The starting design was a 116-residue nanobody, modelled against a RidA family protein from Actinomycetes, where it sat on a helix and the loop that follows it. All structures and binding outcomes here were computed, and none was measured.

Target sequence: MPRRESIDLDGFAHANPIPAASRIGSLLFSGVLTGRDAATGSMPATLDEQCVAVFARVRELMQAAGGSTDHIAKMTFWLADYRDRTALNREWLAMFPDPASRPARQAMAASLDGGCLIQCDLVAVMDDAGGAGPASP

Starting nanobody: EVQLVESGGGLVQAGGSLRLFCAASGFTIGDYAIAWLRQAPGKRREWVALIFPDGVTNYADSVKDRFTISRDNAKNTVSLQMNSLKPEDTAIYFCARIDLDLRVLWGQGTQVTVSS

Folding the sequences together gives this model.
């Protein structure tokens, strides 16, 4: 078994040249997560829609890795308009409502391609058992 | 003046019920996310429940299925119905308004004491 395990959101890890995340032991590092629809390739038009989609992708990735959003230690966000963080903060508060149990967060401005208004990555610390964790709230 | 005022705390027997209220003045409570948090003696303040302007709710695992957060826009209040209370629910309960810049306005807190 290889030391490094690739994780893919579509279930075809062998066919995907760039996986959604990489895991070594308990450490998981995601690639770039955006709101692009995987089936159609379309990007939602608004920041609100993209934030909803990005956070759905985050939940999907953690489930595919056998964990939950409770395993996330840090998230980094890139925004086309750094000052427009209302939509991000809405989804952030919804996913991480407990002020005593939130990931570290960094957000910064970036030039983003193809109608992308927000993208992120994450670092997670997974359970050693490797199985699916309990469902998150 | 902009403020939140909690009420409804008190002494209750284990297994009993209590309803807390959070009244807003100077702003429309339905325009904001409103949270309940609690702080037991010697413990960190912990999150209990959250309601968003669109009515979506979230609960801490420790209170799920026992507590219900709801909003009355006509009275400009948020309430927390607490059922099946346990001694470990004993705490000062705070409501908080959270805007989408993540600024927080705190209420003064109301004491809930659950006797065994």
């Amino acid at each position: 078994m290889p030391r490094r395990e690739s994780i893919d959101l579509d279930g075809f890890a062998h066919a995907n040249p760039i996986p959604a995340a990489s895991r070594i032991g308990s450490l998981l590092f995601s690639g770039v997560l955006t709101g692009r629809d995987a089936a159609t390739g379309s990007m939602p038009a608004t920041l609100d829609e993209q934030c909803v989609a990005v956070f759905a992708r985050v939940r999907e990735l953690m489930q595919a890795a056998g964990g939950s959003t409770d395993h996330i230690a840090k998230m980094t966000f890139w925004l086309a308009d750094y000052r427009d963080r209302t939509a991000l903060n809405r989804e952030w508060l919804a996913m991480f409502p407990d002020p005593a149990s939130r990931p570290a967060r960094q957000a910064m401005a970036a030039s983003l391609d193809g109608g992308c208004l927000i993208q992120c990555d994450l670092v997670a610390v997974m359970d050693d058992a490797g199985g699916a964790g309990p469902a998150s709230p | 003046e902009v403020q939140l005022v909690e009420s409804g705390g008190g002494l209750v027997q284990a297994g009993g019920s209590l309803r807390l209220f959070c009244a807003a003045s100077g702003f429309t409570i339905g325009d904001y996310a409103i949270a309940w948090l609690r702080q037991a003696p010697g413990k960190r303040r912990e999150w209990v429940a959250l309601i968003f302007p669109d009515g979506v709710t979230n609960y801490a695992d420790s209170v799920k299925d026992r507590f219900t957060i709801s909003r009355d826009n006509a009275k400009n209040t948020v309430s927390l119905q607490m059922n099946s209370l346990k001694p470990e629910d004993t705490a000062i309960y705070f409501c908080a308004r959270i805007d989408l810049d993540l600024r927080v306005l705190w209420g003064q807190g109301t004491q809930v004491t659950v006797s065994s």

Residues are numbered sequentially along each chain, not by an antibody scheme. In the nanobody's CDR2, Leu50 touched target Leu93, and Phe52 lay against target Arg90, Leu93 and Ala94. Asp54 formed a salt bridge with Arg90, while Asn58 hydrogen-bonded to the backbone of Ala94. From CDR3, Ile98 met target Leu93, Leu102 met Asn89, and Leu100 rested on Thr86 and Arg90 while its backbone hydrogen-bonded to Asn89. Framework residues covered the target's loop, with Leu37 on Pro99 and Trp47 across Pro97, Asp98 and Pro99.

Each mutant was built on the baseline, meaning the best design up to that point, and compared with it. Edits always refer to the nanobody.

The first mutant combined Phe52Val and Asn58Phe, and predicted binding was sharply reduced. No reliable pose emerged, so the new contacts were unknown. Valine has much less surface to offer target Arg90, Leu93 and Ala94, and phenylalanine cannot make asparagine's hydrogen bond to Ala94. Either loss could have mattered.

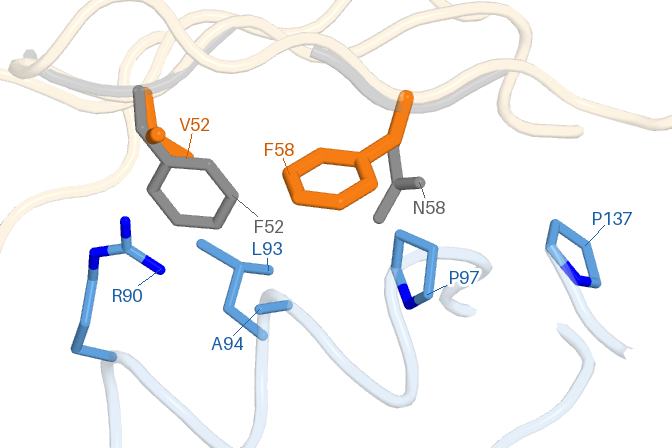
Phe52Val and Asn58Phe laid onto the earlier pose near target Arg90, Leu93, Ala94 and Pro97, with old side chains gray, new ones orange and target residues blue. Here and below, any dashes link polar atoms that lie close in one sampled model; some don't hold up in repeat predictions, and the text doesn't count them.

Leu50Ile together with Leu100Phe was predicted to weaken binding. Ile50 still touched target Leu93, and Phe100 kept both the packing on Thr86 and Arg90 and the backbone hydrogen bond to Asn89. The contacts therefore did not explain the decline, and neither edit could be singled out.

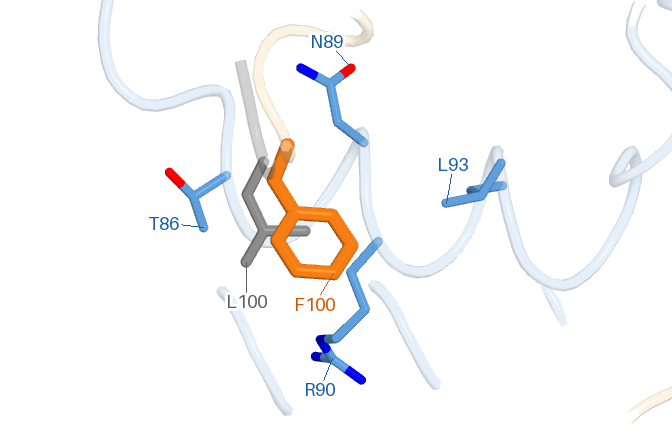
Leu100Phe beside target Thr86, Asn89, Arg90 and Leu93.

With Leu50Pro, predicted binding fell steeply. Leucine had given target Leu93 a hydrophobic partner, whereas the proline mutant could not be placed with confidence. Proline is shorter and lacks a backbone NH, so it may have both given up that contact and disturbed the strand leading into CDR2.

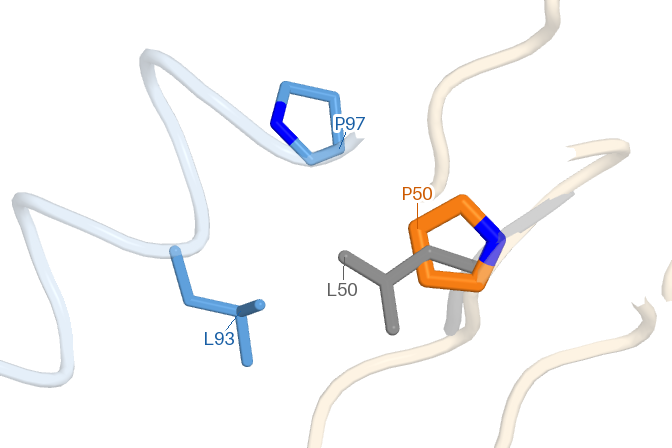
Leu50Pro superimposed on the earlier pose, with target Leu93 and Pro97.

Leu100Ser, in CDR3, was predicted to strengthen binding. Serine kept the contact with target Thr86 and the backbone hydrogen bond to Asn89, but no longer reached Arg90. Losing a contact can evidently be favorable: a bulky side chain here may have crowded the arginine or suited its polar surroundings poorly. This mutant became the baseline.

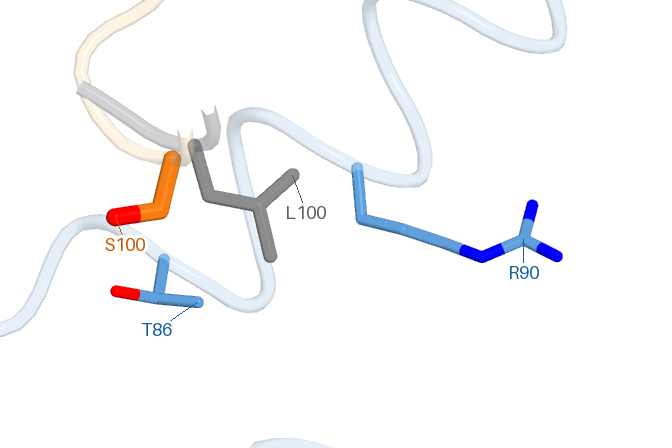
Leu100Ser next to target Thr86 and Arg90.

Next came Phe52Asp, which greatly reduced predicted binding and left no dependable pose. An acid near target Arg90 might look attractive, but the phenylalanine ring had also covered Leu93 and Ala94. A short, charged side chain is probably a poor substitute over that nonpolar surface.

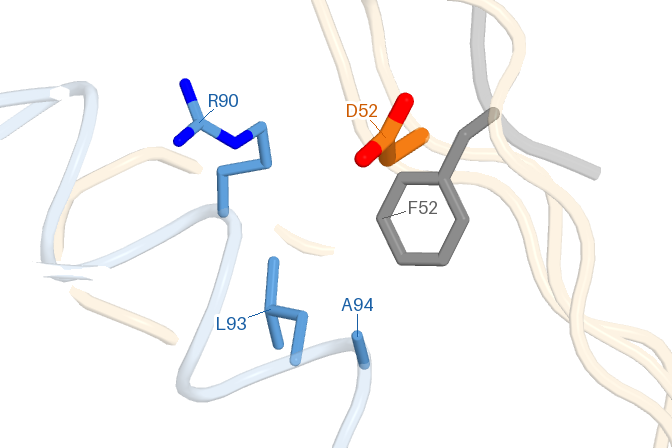
Phe52Asp with target Arg90, Leu93 and Ala94.

Leu102Tyr was predicted to weaken binding severely. In the baseline, this CDR3 leucine nestled against target Asn89 and Trp92; with tyrosine, the complex could not be modelled convincingly. The longer, rigid ring and its hydroxyl may not have fitted the space, though one substitution says little about what else would.

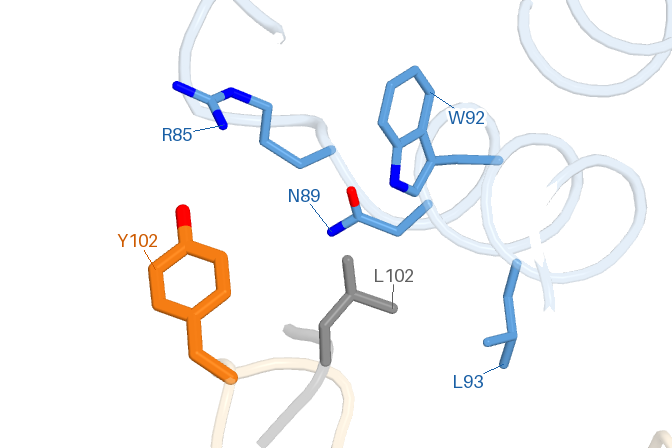
Leu102Tyr overlaid on the earlier pose among target Arg85, Asn89, Trp92 and Leu93.

For Asp54Pro, predicted binding was reduced. The aspartate's salt bridge to target Arg90 disappeared, and proline made no lasting contact in its place. The missing charge pair was the simplest explanation, although proline could also have altered the CDR2 turn.

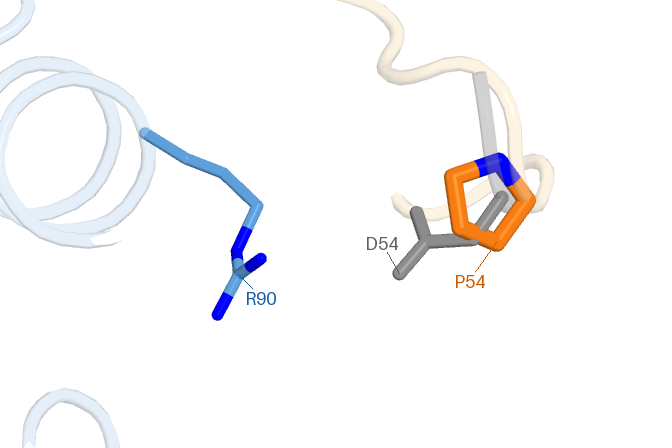
Asp54Pro and target Arg90.

Phe52Pro brought a large drop in predicted binding, with no trustworthy placement on the target. Proline's small ring folds back onto its own backbone, so it was unlikely to span target Arg90, Leu93 and Ala94 as phenylalanine had. It may have strained the loop as well.

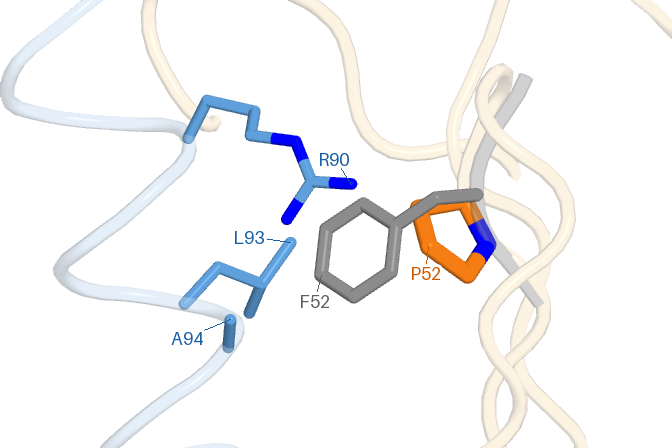
Phe52Pro set onto the earlier pose by target Arg90, Leu93 and Ala94.

Under Leu50Tyr, predicted binding was also much reduced. Leucine's contact with target Leu93 gave way to an uncertain pose. Tyrosine may have been too large for the space between the target's helix and loop. Taken with the proline result, this suggested a preference for a medium-sized aliphatic side chain.

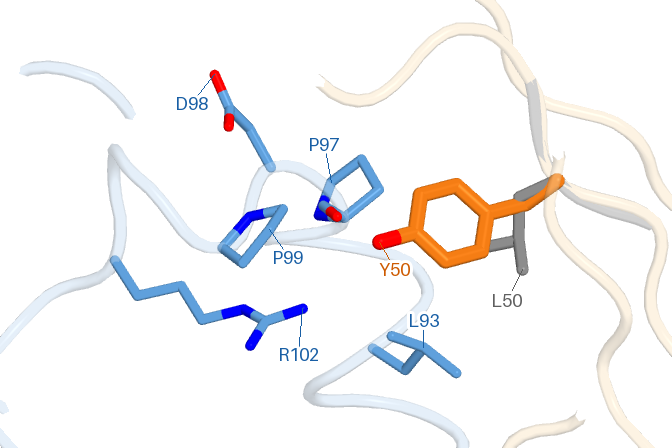
Leu50Tyr laid onto the earlier pose near target Leu93, Pro97, Asp98, Pro99 and Arg102.

The CDR2 pair Phe52Leu and Val56Thr was predicted to weaken binding greatly. Leu52 still met target Leu93 and Ala94 but missed Arg90, and the nanobody's Asp54 lost its salt bridge to that arginine. Val56 had only grazed Arg90, and Thr56 had no consistent partner.

Contacts grew along the target's loop instead, with nanobody Trp47 on Pro99 and both Leu50 and Asn58 on Pro97. This looked like a shift away from Arg90 that the added packing did not repay, but this mutant alone could not show which edit caused it.

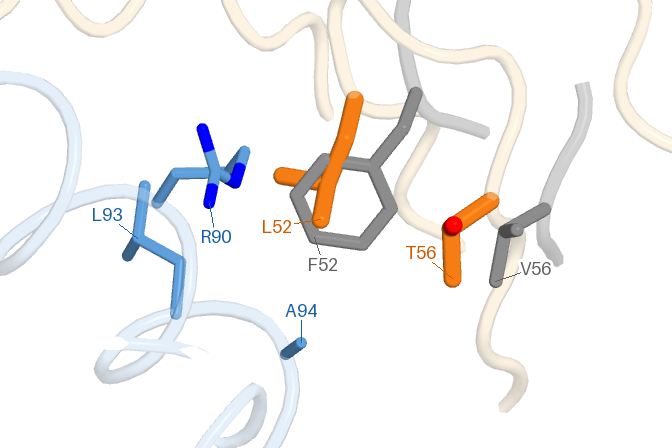
Phe52Leu and Val56Thr with target Arg90, Leu93 and Ala94.

Phe52Ile cut predicted binding heavily and yielded no credible pose. Isoleucine is hydrophobic, but it branches close to the backbone and has no flat face. Covering target Arg90, Leu93 and Ala94 apparently took more than greasiness.

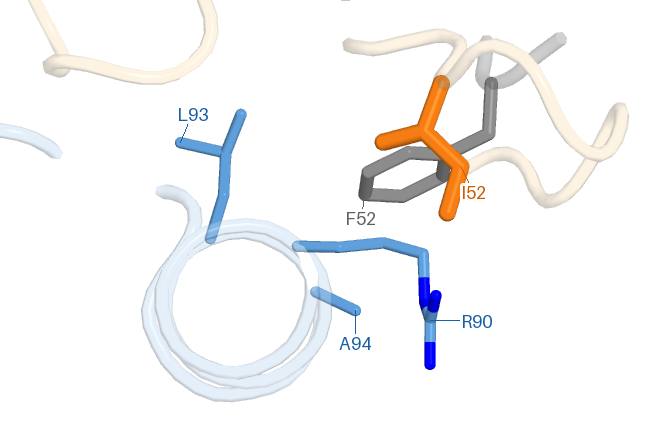
Phe52Ile beside target Arg90, Leu93 and Ala94.

When Phe52Glu was paired with Asp101His, predicted binding was far weaker, and the pose was again unresolved. Asp101, in CDR3, had only brushed target Asn89, whereas Phe52 had lain across Arg90, Leu93 and Ala94. Replacing the ring with a charge was the likelier cause, given the other results at 52, but the histidine's effect was not isolated.

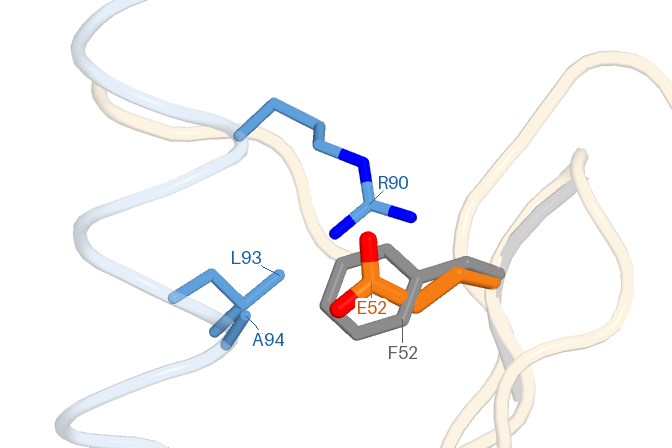
Phe52Glu superimposed on the earlier pose, with target Arg90, Leu93 and Ala94.

Val56Glu improved predicted binding. Where valine had scarcely reached target Arg90, the longer, negatively charged glutamate formed a salt bridge with it, adding to the one from nanobody Asp54. Unlike the acids tried at 52, this one supplied charge without sacrificing the aromatic ring, which probably explained the difference. It was carried forward, so the baseline now held Glu56 and Ser100.

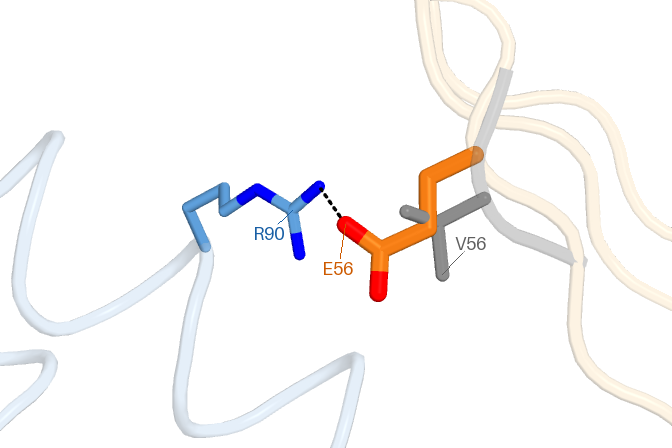
Val56Glu next to target Arg90.

Phe52Asp was tried again on this baseline and was predicted to weaken binding drastically. As before, no reliable pose replaced the ring's packing on target Arg90, Leu93 and Ala94. The extra salt bridge from Glu56 evidently could not make up for it.

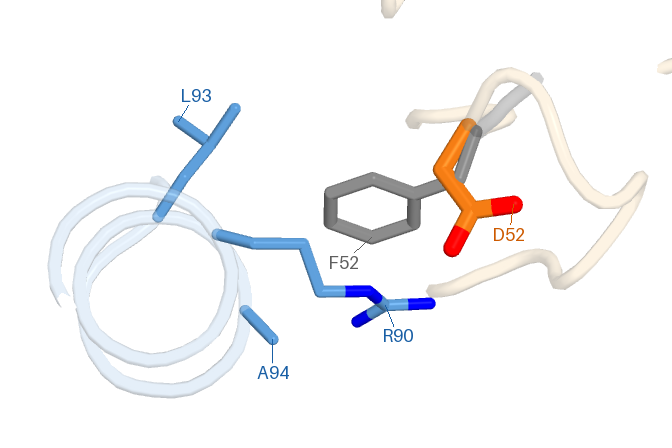
Phe52Asp overlaid on the earlier pose at target Arg90, Leu93 and Ala94.

With Asn58His and Asp101Asn together, predicted binding was improved. His58 lay against target Ala94 in place of asparagine's hydrogen bond to that residue's backbone, while Asn101 touched Asn89 as lightly as aspartate had. The histidine ring may have given better surface contact, or removing the charge at 101 may have helped. Neither edit was tested alone, and both entered the baseline.

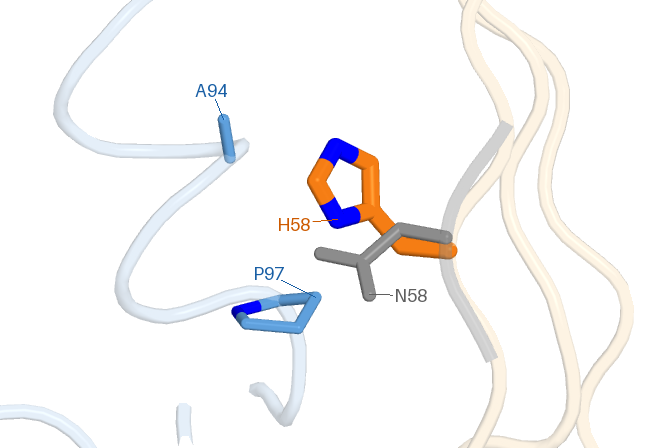
Asn58His near target Ala94 and Pro97.

On its own, Phe52Leu reduced predicted binding by a wide margin. Leucine again held on to target Leu93 and Ala94 and lost Arg90, and the salt bridges from nanobody Asp54 and Glu56 both vanished. Meanwhile, Trp47 gained contact with target Pro99, as did Leu50 and His58 with Pro97.

This repeated the earlier shift without Val56Thr, so the leucine was enough to produce it. The phenylalanine ring seemed to keep Arg90 and CDR2 aligned so that the neighboring acids could pair with the arginine.

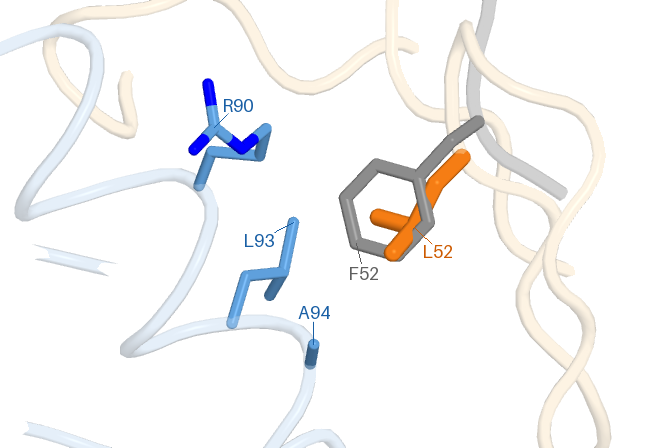
Phe52Leu with target Arg90, Leu93 and Ala94.

Ser100Ala left predicted binding essentially unchanged. Alanine preserved the contact with target Thr86 and the backbone hydrogen bond to Asn89. Serine's hydroxyl thus appeared dispensable, and its earlier advantage over leucine more likely came from small size. The baseline kept serine.

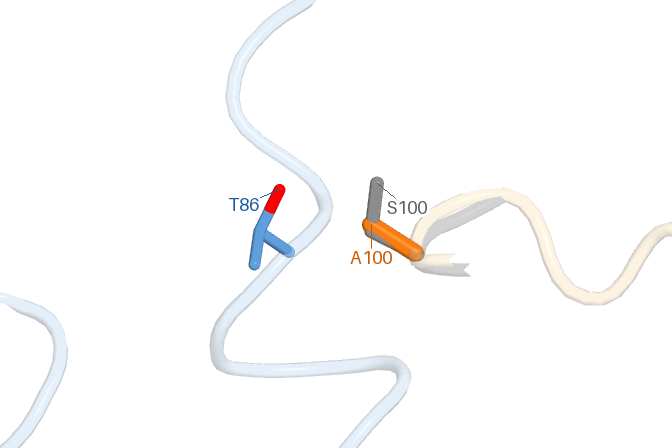
Ser100Ala beside target Thr86.

Combining Phe52Asp with Asp54Trp was predicted to weaken binding markedly, and no convincing pose was found. The edits removed both the ring over target Arg90, Leu93 and Ala94 and one of the salt bridges to Arg90. Phe52Asp had been very damaging alone, so this said little about tryptophan, except that an aromatic at 54 did not rescue it.

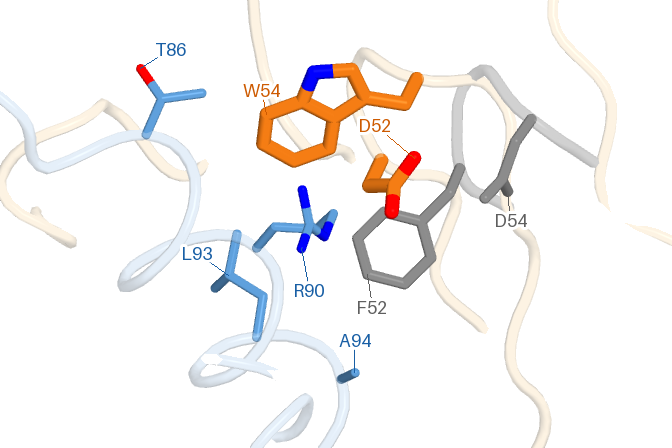
Phe52Asp and Asp54Trp with target Thr86, Arg90, Leu93 and Ala94.

The best design overall carried Val56Glu, Asn58His, Leu100Ser and Asp101Asn. Its predicted binding was greatly improved over the start, although the modelled interface was only moderately certain.

Final nanobody: EVQLVESGGGLVQAGGSLRLFCAASGFTIGDYAIAWLRQAPGKRREWVALIFPDGETHYADSVKDRFTISRDNAKNTVSLQMNSLKPEDTAIYFCARIDSNLRVLWGQGTQVTVSS

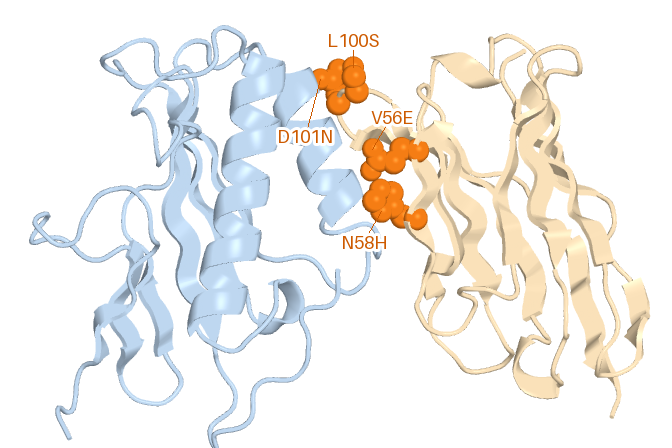
The whole final complex, with the target pale blue, the nanobody pale orange and the side chains that differ from the start as orange spheres.

For this target, the predictions favor an interface centered on phenylalanine at nanobody position 52, lying over target Arg90, Leu93 and Ala94. Around it they favor acids that can reach Arg90, namely aspartate at 54 and glutamate at 56. Leucine suits both 50, against target Leu93, and 102, beside Asn89. Position 100 does best with a small side chain, serine or alanine, which leaves room near Arg90 while its backbone bonds to Asn89. His58 and Asn101 are favored as a pair, with their separate contributions unknown. Nanobody Leu37 and Trp47 on the target's loop, and Ile98 on Leu93, complete the modelled interface but were never varied.

The predictions argue against aliphatic, acidic or proline replacements at 52; other aromatics were not tried there. They also disfavor proline at 50 or 54, tyrosine at 50 or 102, bulk at 100, and any gain in packing on the target's loop that costs the salt bridges to Arg90.